The starting design is a 94-residue minibinder, modelled with its third and fourth helices against a DUF934 domain-containing protein from Methylococcales.

Target: MRLIKNREIITDSWTPIADDTTIPSGNIIVTYNRWLIDKETLLNHAGEIGVSINIEDDFDTLLSDLEHFSLIALNFAVFTDGRNFSRAQLLRDRYQFKGEIRAVGEFHRDQVYYLNRVGFNAFELTNEDDTQAEGMLSALDEFSVYYQ

Starting design: GVGGVSEEVRKEIKRRLREIIEVLEEAVENPEDEEKMEELLRLLEEFVEYMEKNAPELEKSALYKYAKFMKDNIDLARENARYYAEMLEYYLNQ

In silico complex, binder last:
Amino acid sequence: MRLIKNREIITDSWTPIADDTTIPSGNIIVTYNRWLIDKETLLNHAGEIGVSINIEDDFDTLLSDLEHFSLIALNFAVFTDGRNFSRAQLLRDRYQFKGEIRAVGEFHRDQVYYLNRVGFNAFELTNEDDTQAEGMLSALDEFSVYYQ
Amino acid sequence: GVGGVSEEVRKEIKRRLREIIEVLEEAVENPEDEEKMEELLRLLEEFVEYMEKNAPELEKSALYKYAKFMKDNIDLARENARYYAEMLEYYLNQ
């Protein structure tokens, strides 16, 4: 999986796991449902834990477990839904979360600048060609020019 | 962006967007003002209708999809008014 992190295209080192699979070694991303079910086992995991969050998940309950996560992936079901902007901002400003906040799913390149401003520092790429990545990098660079 | 339509339609889209942005910004400051939310919904309904009648080629645009999403989810528009005001301002300046 490729993503943009800190304005660089990288190969993702994290392993997303399905709810019904054996937990592999290394840095893993679990669903919030899997986290709630398997928390005791996951707390003993040697690698870092990331969590994938859908809009329907109980975000307030997640905040009580925040110290256990090095990565939070916020899933966009539709790009017009603004709740993940508020969630990222809350994580950074109120809870001082220092880990990776990753945009996944149906977000639009027009949003990438504003996502970055509220605390997203990673953006999942779904297309195999470079057009998607170039558009997102351009959006991030264009604003930096305006602020110089 | 609102490119690809007549200059008259472009100007009217921008005029309507400015009204919507102003009401969104007021909702940020006064989120409990139900009269303001009724005004926001009316403006969104009128904007969506205007675009569908006068700029149907823009129904694929992010601008149209934002307006329609907010119209169909007015409570989320209230809860995230600052975000929507910022995104609409972005499109106004395209």

Binder helix 3 lies along the target loop from V78 to D81. Helix 4 runs past target G82 to S86 and on to D110, Q111 and Y114. All structures and binding outcomes here are computed, not measured.

Substitutions always name binder residues, and each mutant is built on the current lead, initially the starting design.

## Mutant 1

Binder Y83 hydrogen-bonds to target Q111 and the F79 backbone, and Y84 to the T80 and G82 backbone. E86 and Y90 touch target Y114. What does Y83R+Y84F+E86K+Y90D do to affinity?

Prediction: Lowers it sharply. No reliable bound structure emerges. Stripping ring contacts and backbone hydrogen bonds together may be too much.

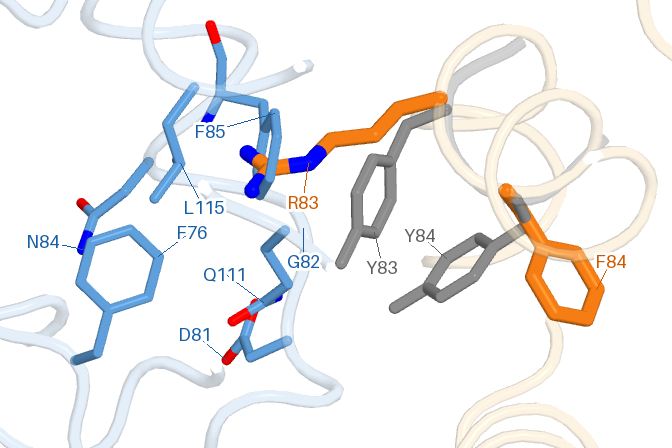
Y83R+Y84F laid onto the earlier pose near target G82, F85 and Q111, with old side chains gray, new ones orange and target residues blue. These views use one predicted model apiece and draw its polar contacts as dashes; the text goes by what most predictions agree on, which may be fewer bonds.

## Mutant 2

Binder Y66 hydrogen-bonds to target Q111 and N80 to S86, while M87 touches Q111 and Y114. L44 sits outside the interface. Would swapping the current lead for L44A+Y66F+N80D+M87I improve binding?

Prediction: No, a large setback. D80 keeps the bond to S86, but F66 cannot hydrogen-bond, I87 misses Y114, and binder Y84 loses its bond to G82. These losses probably add up.

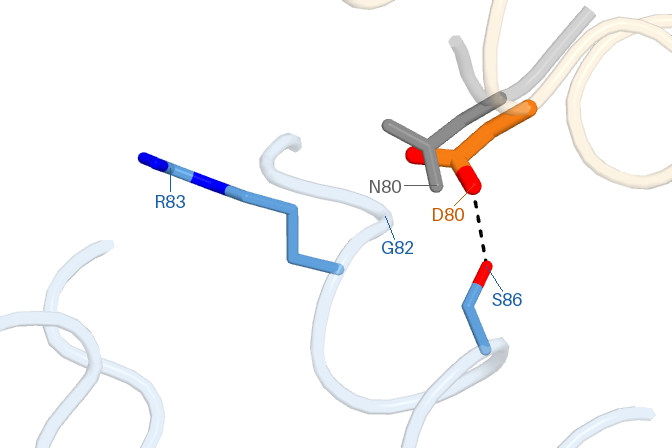
N80D beside target G82, R83 and S86.

## Mutant 3

Binder L76 rests on target R83, and Y84 bonds to the T80 and G82 backbone. Should we expect L76I+Y84K to leave binding intact, or change it?

Prediction: Change it, much for the worse. The binder cannot be placed with confidence. Flexible lysine may be a poor stand-in for a hydroxyl held on a rigid ring, though L76I could contribute.

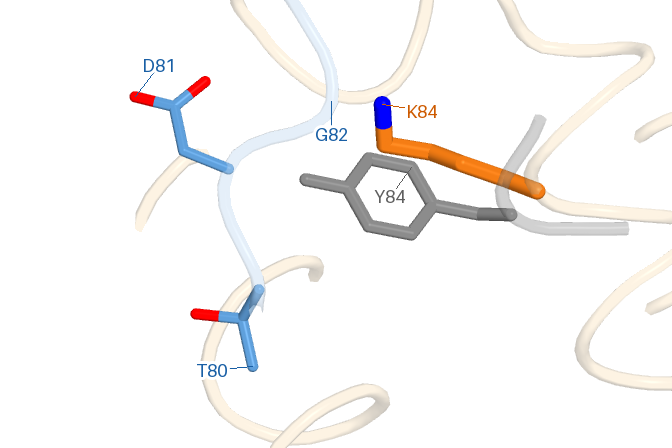
Y84K beside target T80, D81 and G82.

## Mutant 4

Binder Y90 lies against target D110 and Y114. What is the net effect of Y90R on binding?

Prediction: A net loss. R90 only grazes those residues, and binder Y91 loses its grip on D110. Despite the nearby acid, this spot seems to suit a ring better than a long cation.

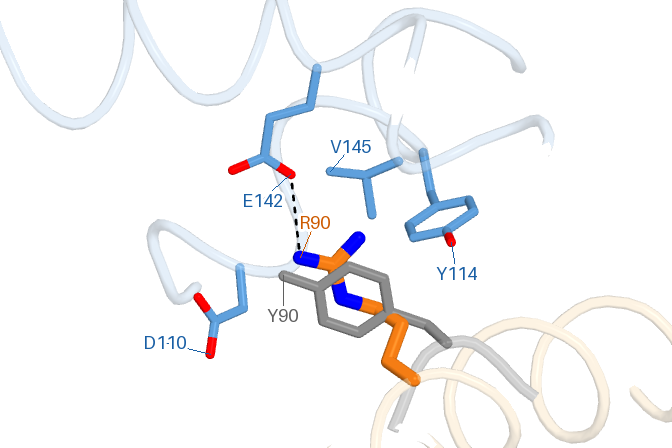
Y90R near target D110, Y114 and E142.

## Mutant 5

Binder Y66 covers target F79 and T80 and hydrogen-bonds to Q111. Could Y66F give a tighter hold?

Prediction: No, a looser hold. The ring still meets F79 and T80, so the missing hydroxyl and its bond to Q111 are the likely cause.

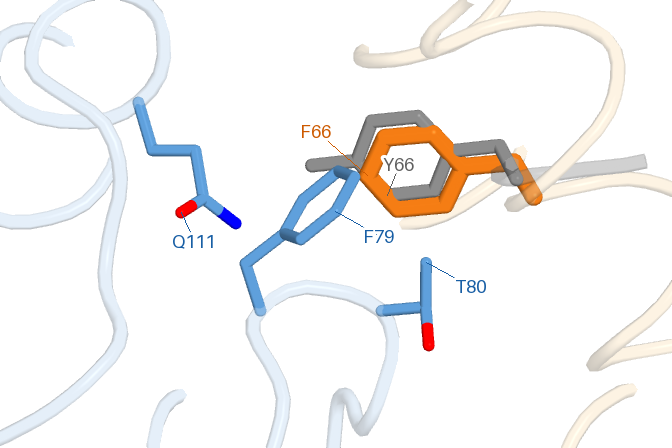
Y66F with target F79, T80 and Q111.

## Mutant 6

Next to binder Y66, which bonds to target Q111, F69 lies over V78, T80 and D81. Would you expect Y66H+F69S to loosen the hold?

Prediction: Yes, it loosens. H66 stays on F79 and T80 without bonding to Q111. S69 gains a hydrogen bond to T80, apparently too little to offset that loss and the missing phenyl ring.

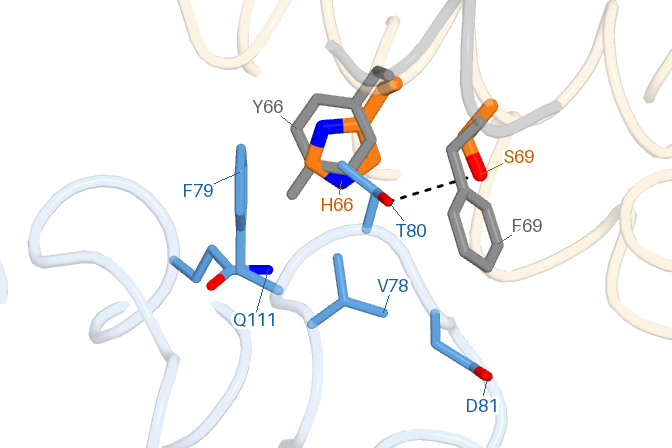
Y66H+F69S along target V78 to D81 and Q111.

## Mutant 7

Binder A62 and Y66 touch target F79, while E86 and M87 touch Y114. What does A62S+Y66T+E86K+M87F do to affinity?

Prediction: Lowers it greatly, leaving no trustworthy model of the complex. Threonine is probably too short to replace Y66, but both helices change, so the cause is unresolved.

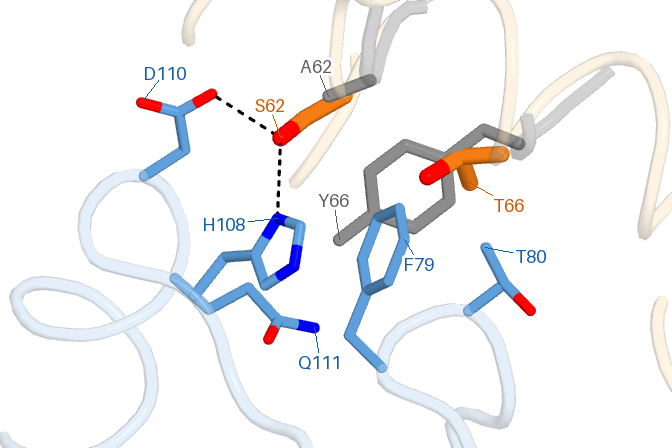
A62S+Y66T near target F79, H108 and Q111.

## Mutant 8

Binder Y83 sits against target G82 and F85, hydrogen-bonding to Q111 and the F79 backbone. Would switching to Y83F improve binding?

Prediction: Yes, an improvement, and it becomes the current lead. F83 gives up those bonds but keeps G82 and F85 and reaches Y114. Binder M87 now touches target D110, and Y90 hydrogen-bonds to it. The hydroxyl's bonds may not have repaid the cost of taking it out of water.

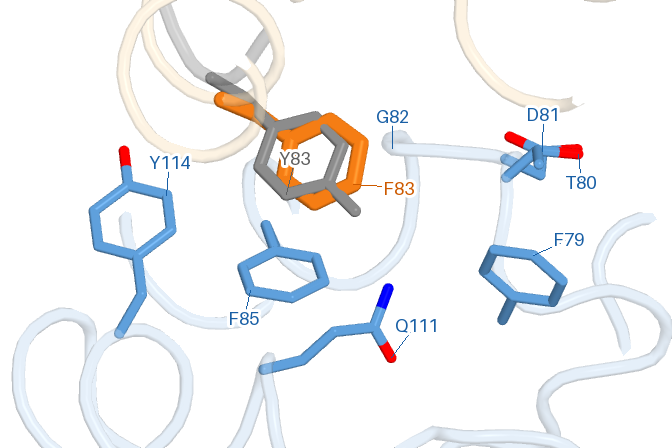
Y83F among target G82, F85, Q111 and Y114.

## Mutant 9

Binder F69 touches target T80 and D81, while N80 meets G82 and bonds to S86. Should F69L+N80Y leave binding intact, or change it?

Prediction: Change it, greatly for the worse. No dependable binding position is found. Tyrosine may be too bulky where the helix passes close to G82, though F69L is not tested separately.

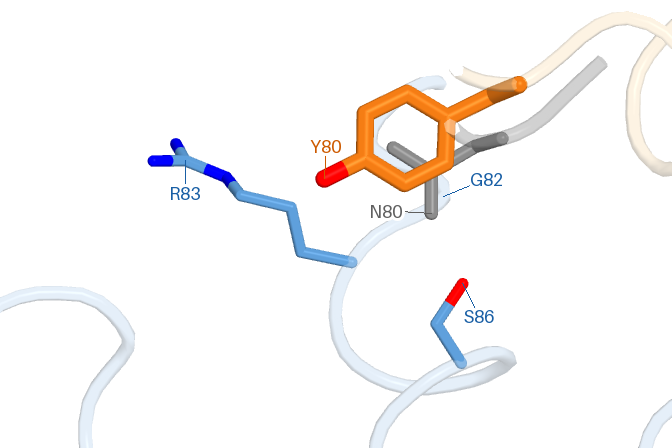
N80Y beside target G82, R83 and S86.

## Mutant 10

Binder R82 only brushes target Q89 and Y114, and Y90 hydrogen-bonds to D110. What is the net effect of R82L+Y90H?

Prediction: A net gain in binding, so both are carried forward. L82 settles against target F85, and H90 touches and hydrogen-bonds to Y114. Either the added hydrophobic contact or the new polar pairing could be responsible.

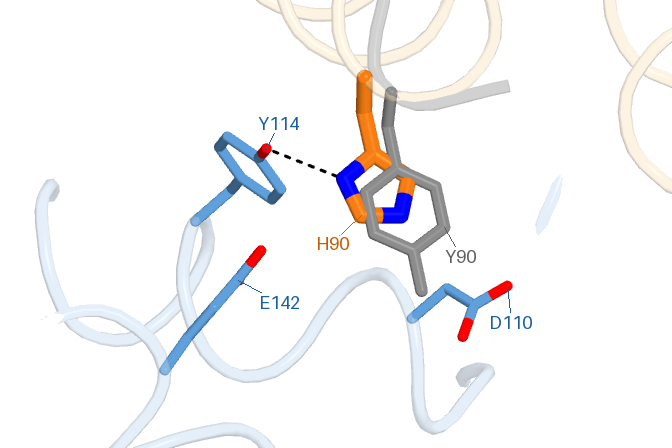
Y90H near target D110, Y114 and E142.

## Mutant 11

Binder Y66 and F69 cover the target loop, F83 meets G82 and F85, and E86 now forms a salt bridge with R117. Could Y66F+F69W+F83M+E86D tighten the hold?

Prediction: No, a far looser hold, with no credible docked structure. Y66F was already unfavorable alone, and the shorter aspartate may fall short of R117.

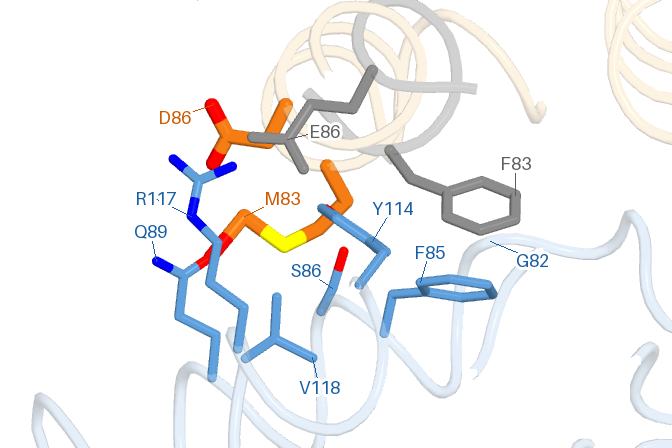
F83M+E86D near target F85, Y114 and R117.

## Mutant 12

Binder A62, early in helix 3, touches target F79. Would you expect A62P to loosen the hold?

Prediction: No, the hold is about the same, and the current lead stays. P62 keeps F79 and adds target H108, without evident benefit. Proline is often tolerated near the start of a helix.

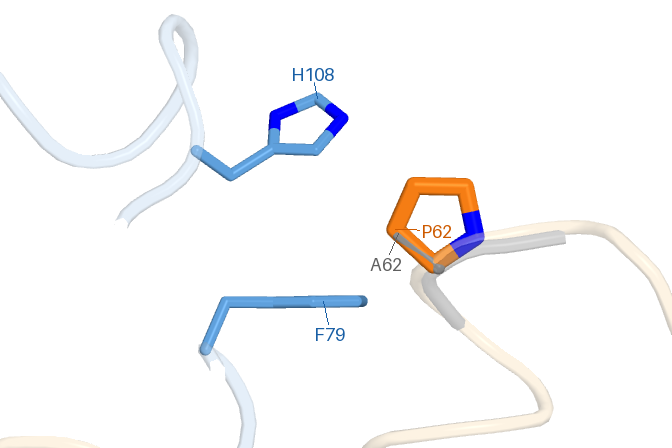
A62P with target F79 and H108.

## Mutant 13

Binder F69 touches target T80 and D81, L82 meets F85, M87 spans D110, Q111 and Y114, and Y91 bonds to D110. What does F69G+L82F+M87L+Y91W do to affinity?

Prediction: Lowers it steeply. The modelled arrangement becomes unreliable. Glycine removes a ring and tends to destabilize helices, while tryptophan lacks Y91's hydroxyl, so several causes are plausible.

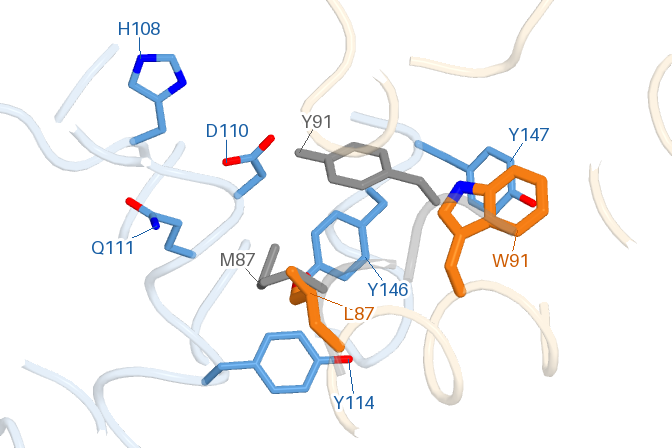
M87L+Y91W near target D110, Q111 and Y114.

## Mutant 14

Binder E59, in a loop, and K71, in helix 3, make no lasting contact with the target. Would adopting E59K+K71R improve binding?

Prediction: No, a lateral change, and it is not kept. Neither new side chain engages the target, which probably explains why even a charge reversal matters little.

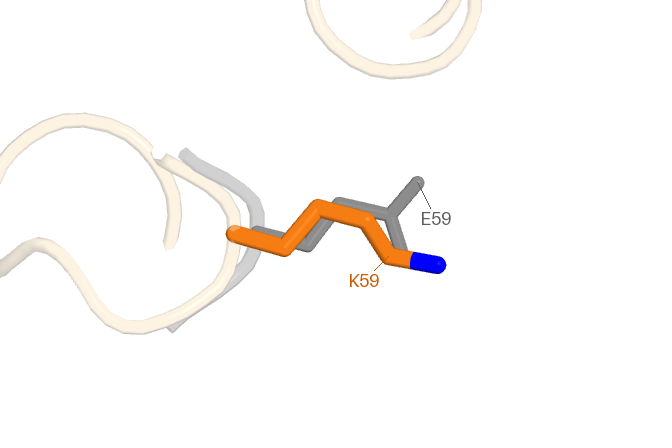
E59K, with no target residue close enough to draw.

## Mutant 15

Binder A62 and F69 touch the target loop, N80 bonds to S86, and Y84 to the T80 and G82 backbone. Should A62I+F69Y+N80G+Y84H leave binding intact, or change it?

Prediction: Change it, much for the worse. How the pair would fit together is uncertain. Glycine cannot replace N80's side-chain bond, and histidine may not reach as far as Y84.

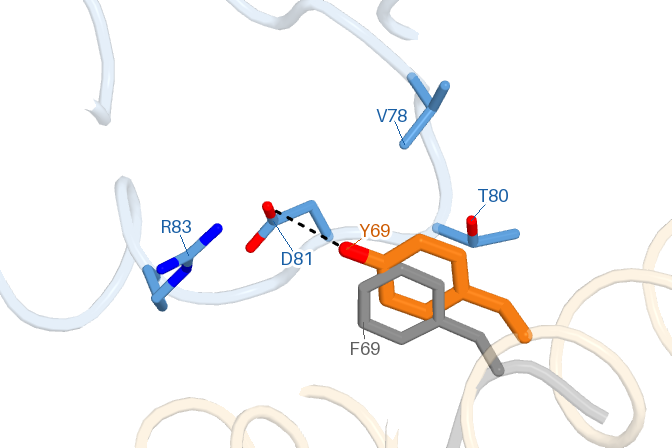
F69Y beside target V78, T80, D81 and R83.

## Mutant 16

Binder A62 touches target F79, whereas E59, A85 and L88 stay clear of the target. What is the net effect of E59K+A62P+A85L+L88M?

Prediction: A net gain in binding, making this the current lead. P62 again reaches H108, and binder Y84 now also presses against G82. K59, L85 and M88 remain off the interface. A62P and E59K appeared in neutral mutants, so A85L and L88M may help by adjusting the binder's own packing, but the contacts do not settle this.

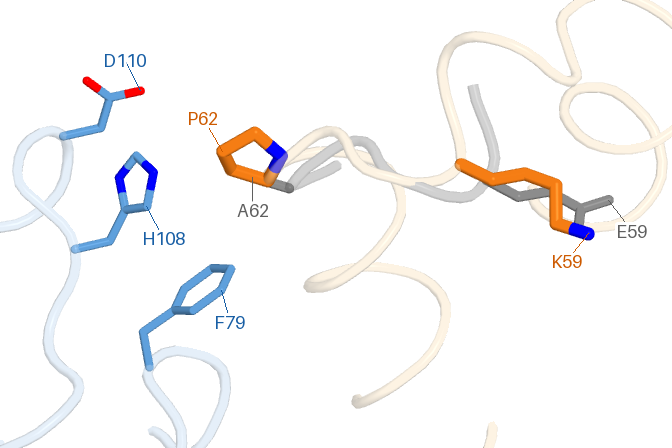
A62P+E59K near target F79, H108 and D110.

## Mutant 17

Binder K65 touches target F79, L82 meets F85, E86 pairs with R117, and M87 lies on Q111 and Y114. Could K65A+L82H+E86Q+M87Q tighten the hold?

Prediction: No, a far looser hold. A65 retains F79, but H82 leaves F85, Q86 loses the salt bridge and Q87 hardly reaches Y114. Binder H90 also loses its bond to Y114. Polar replacements seem ill suited to this aromatic patch.

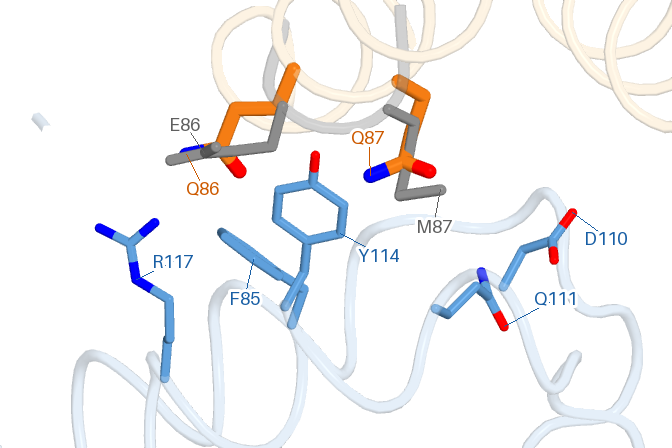
E86Q+M87Q near target F85, Q111, Y114 and R117.

## Mutant 18

Binder Y66 bonds to target Q111, E79 skims S86, E86 pairs with R117, and H90 bonds to Y114. Would you expect Y66N+E79N+E86K+H90A to loosen the hold?

Prediction: Yes, it loosens greatly. N66 keeps only T80, A90 loses Y114, and N79 still just skims S86. K86 trades the salt bridge for a like charge near R117, probably compounding the lost ring contacts.

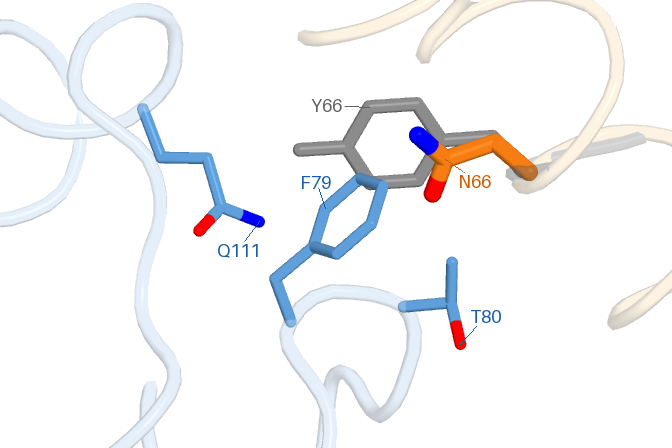
Y66N with target F79, T80 and Q111.

## What the target wants

The best design is mutant 16, carrying E59K+A62P+R82L+Y83F+A85L+L88M+Y90H. It is predicted to bind far better than the start, with a confidently modelled interface.

Final design: GVGGVSEEVRKEIKRRLREIIEVLEEAVENPEDEEKMEELLRLLEEFVEYMEKNAPELKKSPLYKYAKFMKDNIDLARENALFYLEMMEHYLNQ

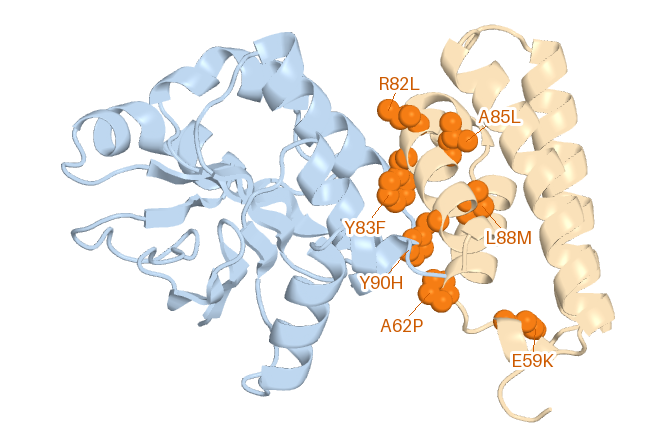
The final complex, with the target pale blue, the binder pale orange and side chains that differ from the start as orange spheres.

The predictions favor aromatic cover for the target's F79 to D81 loop, from tyrosine at binder position 66 and phenylalanine at 69. Position 66 benefits from its hydroxyl, which reaches target Q111, whereas position 83 does better as phenylalanine against G82 and F85.

Other preferences rest mainly on contacts and combined substitutions. They point to hydrophobic binder L82 and M87 against target F85 and Y114, and a ring such as histidine at 90. They also favor keeping the polar links from binder N80 to target S86, Y84 to the T80 and G82 backbone, E86 to R117, and Y91 to D110.

The models argue against arginine at binder position 90 and losing the hydroxyl at 66. More tentatively, they discourage bulk at 80, polar side chains at 82 and 87, positive charge at 86, and replacing Y84.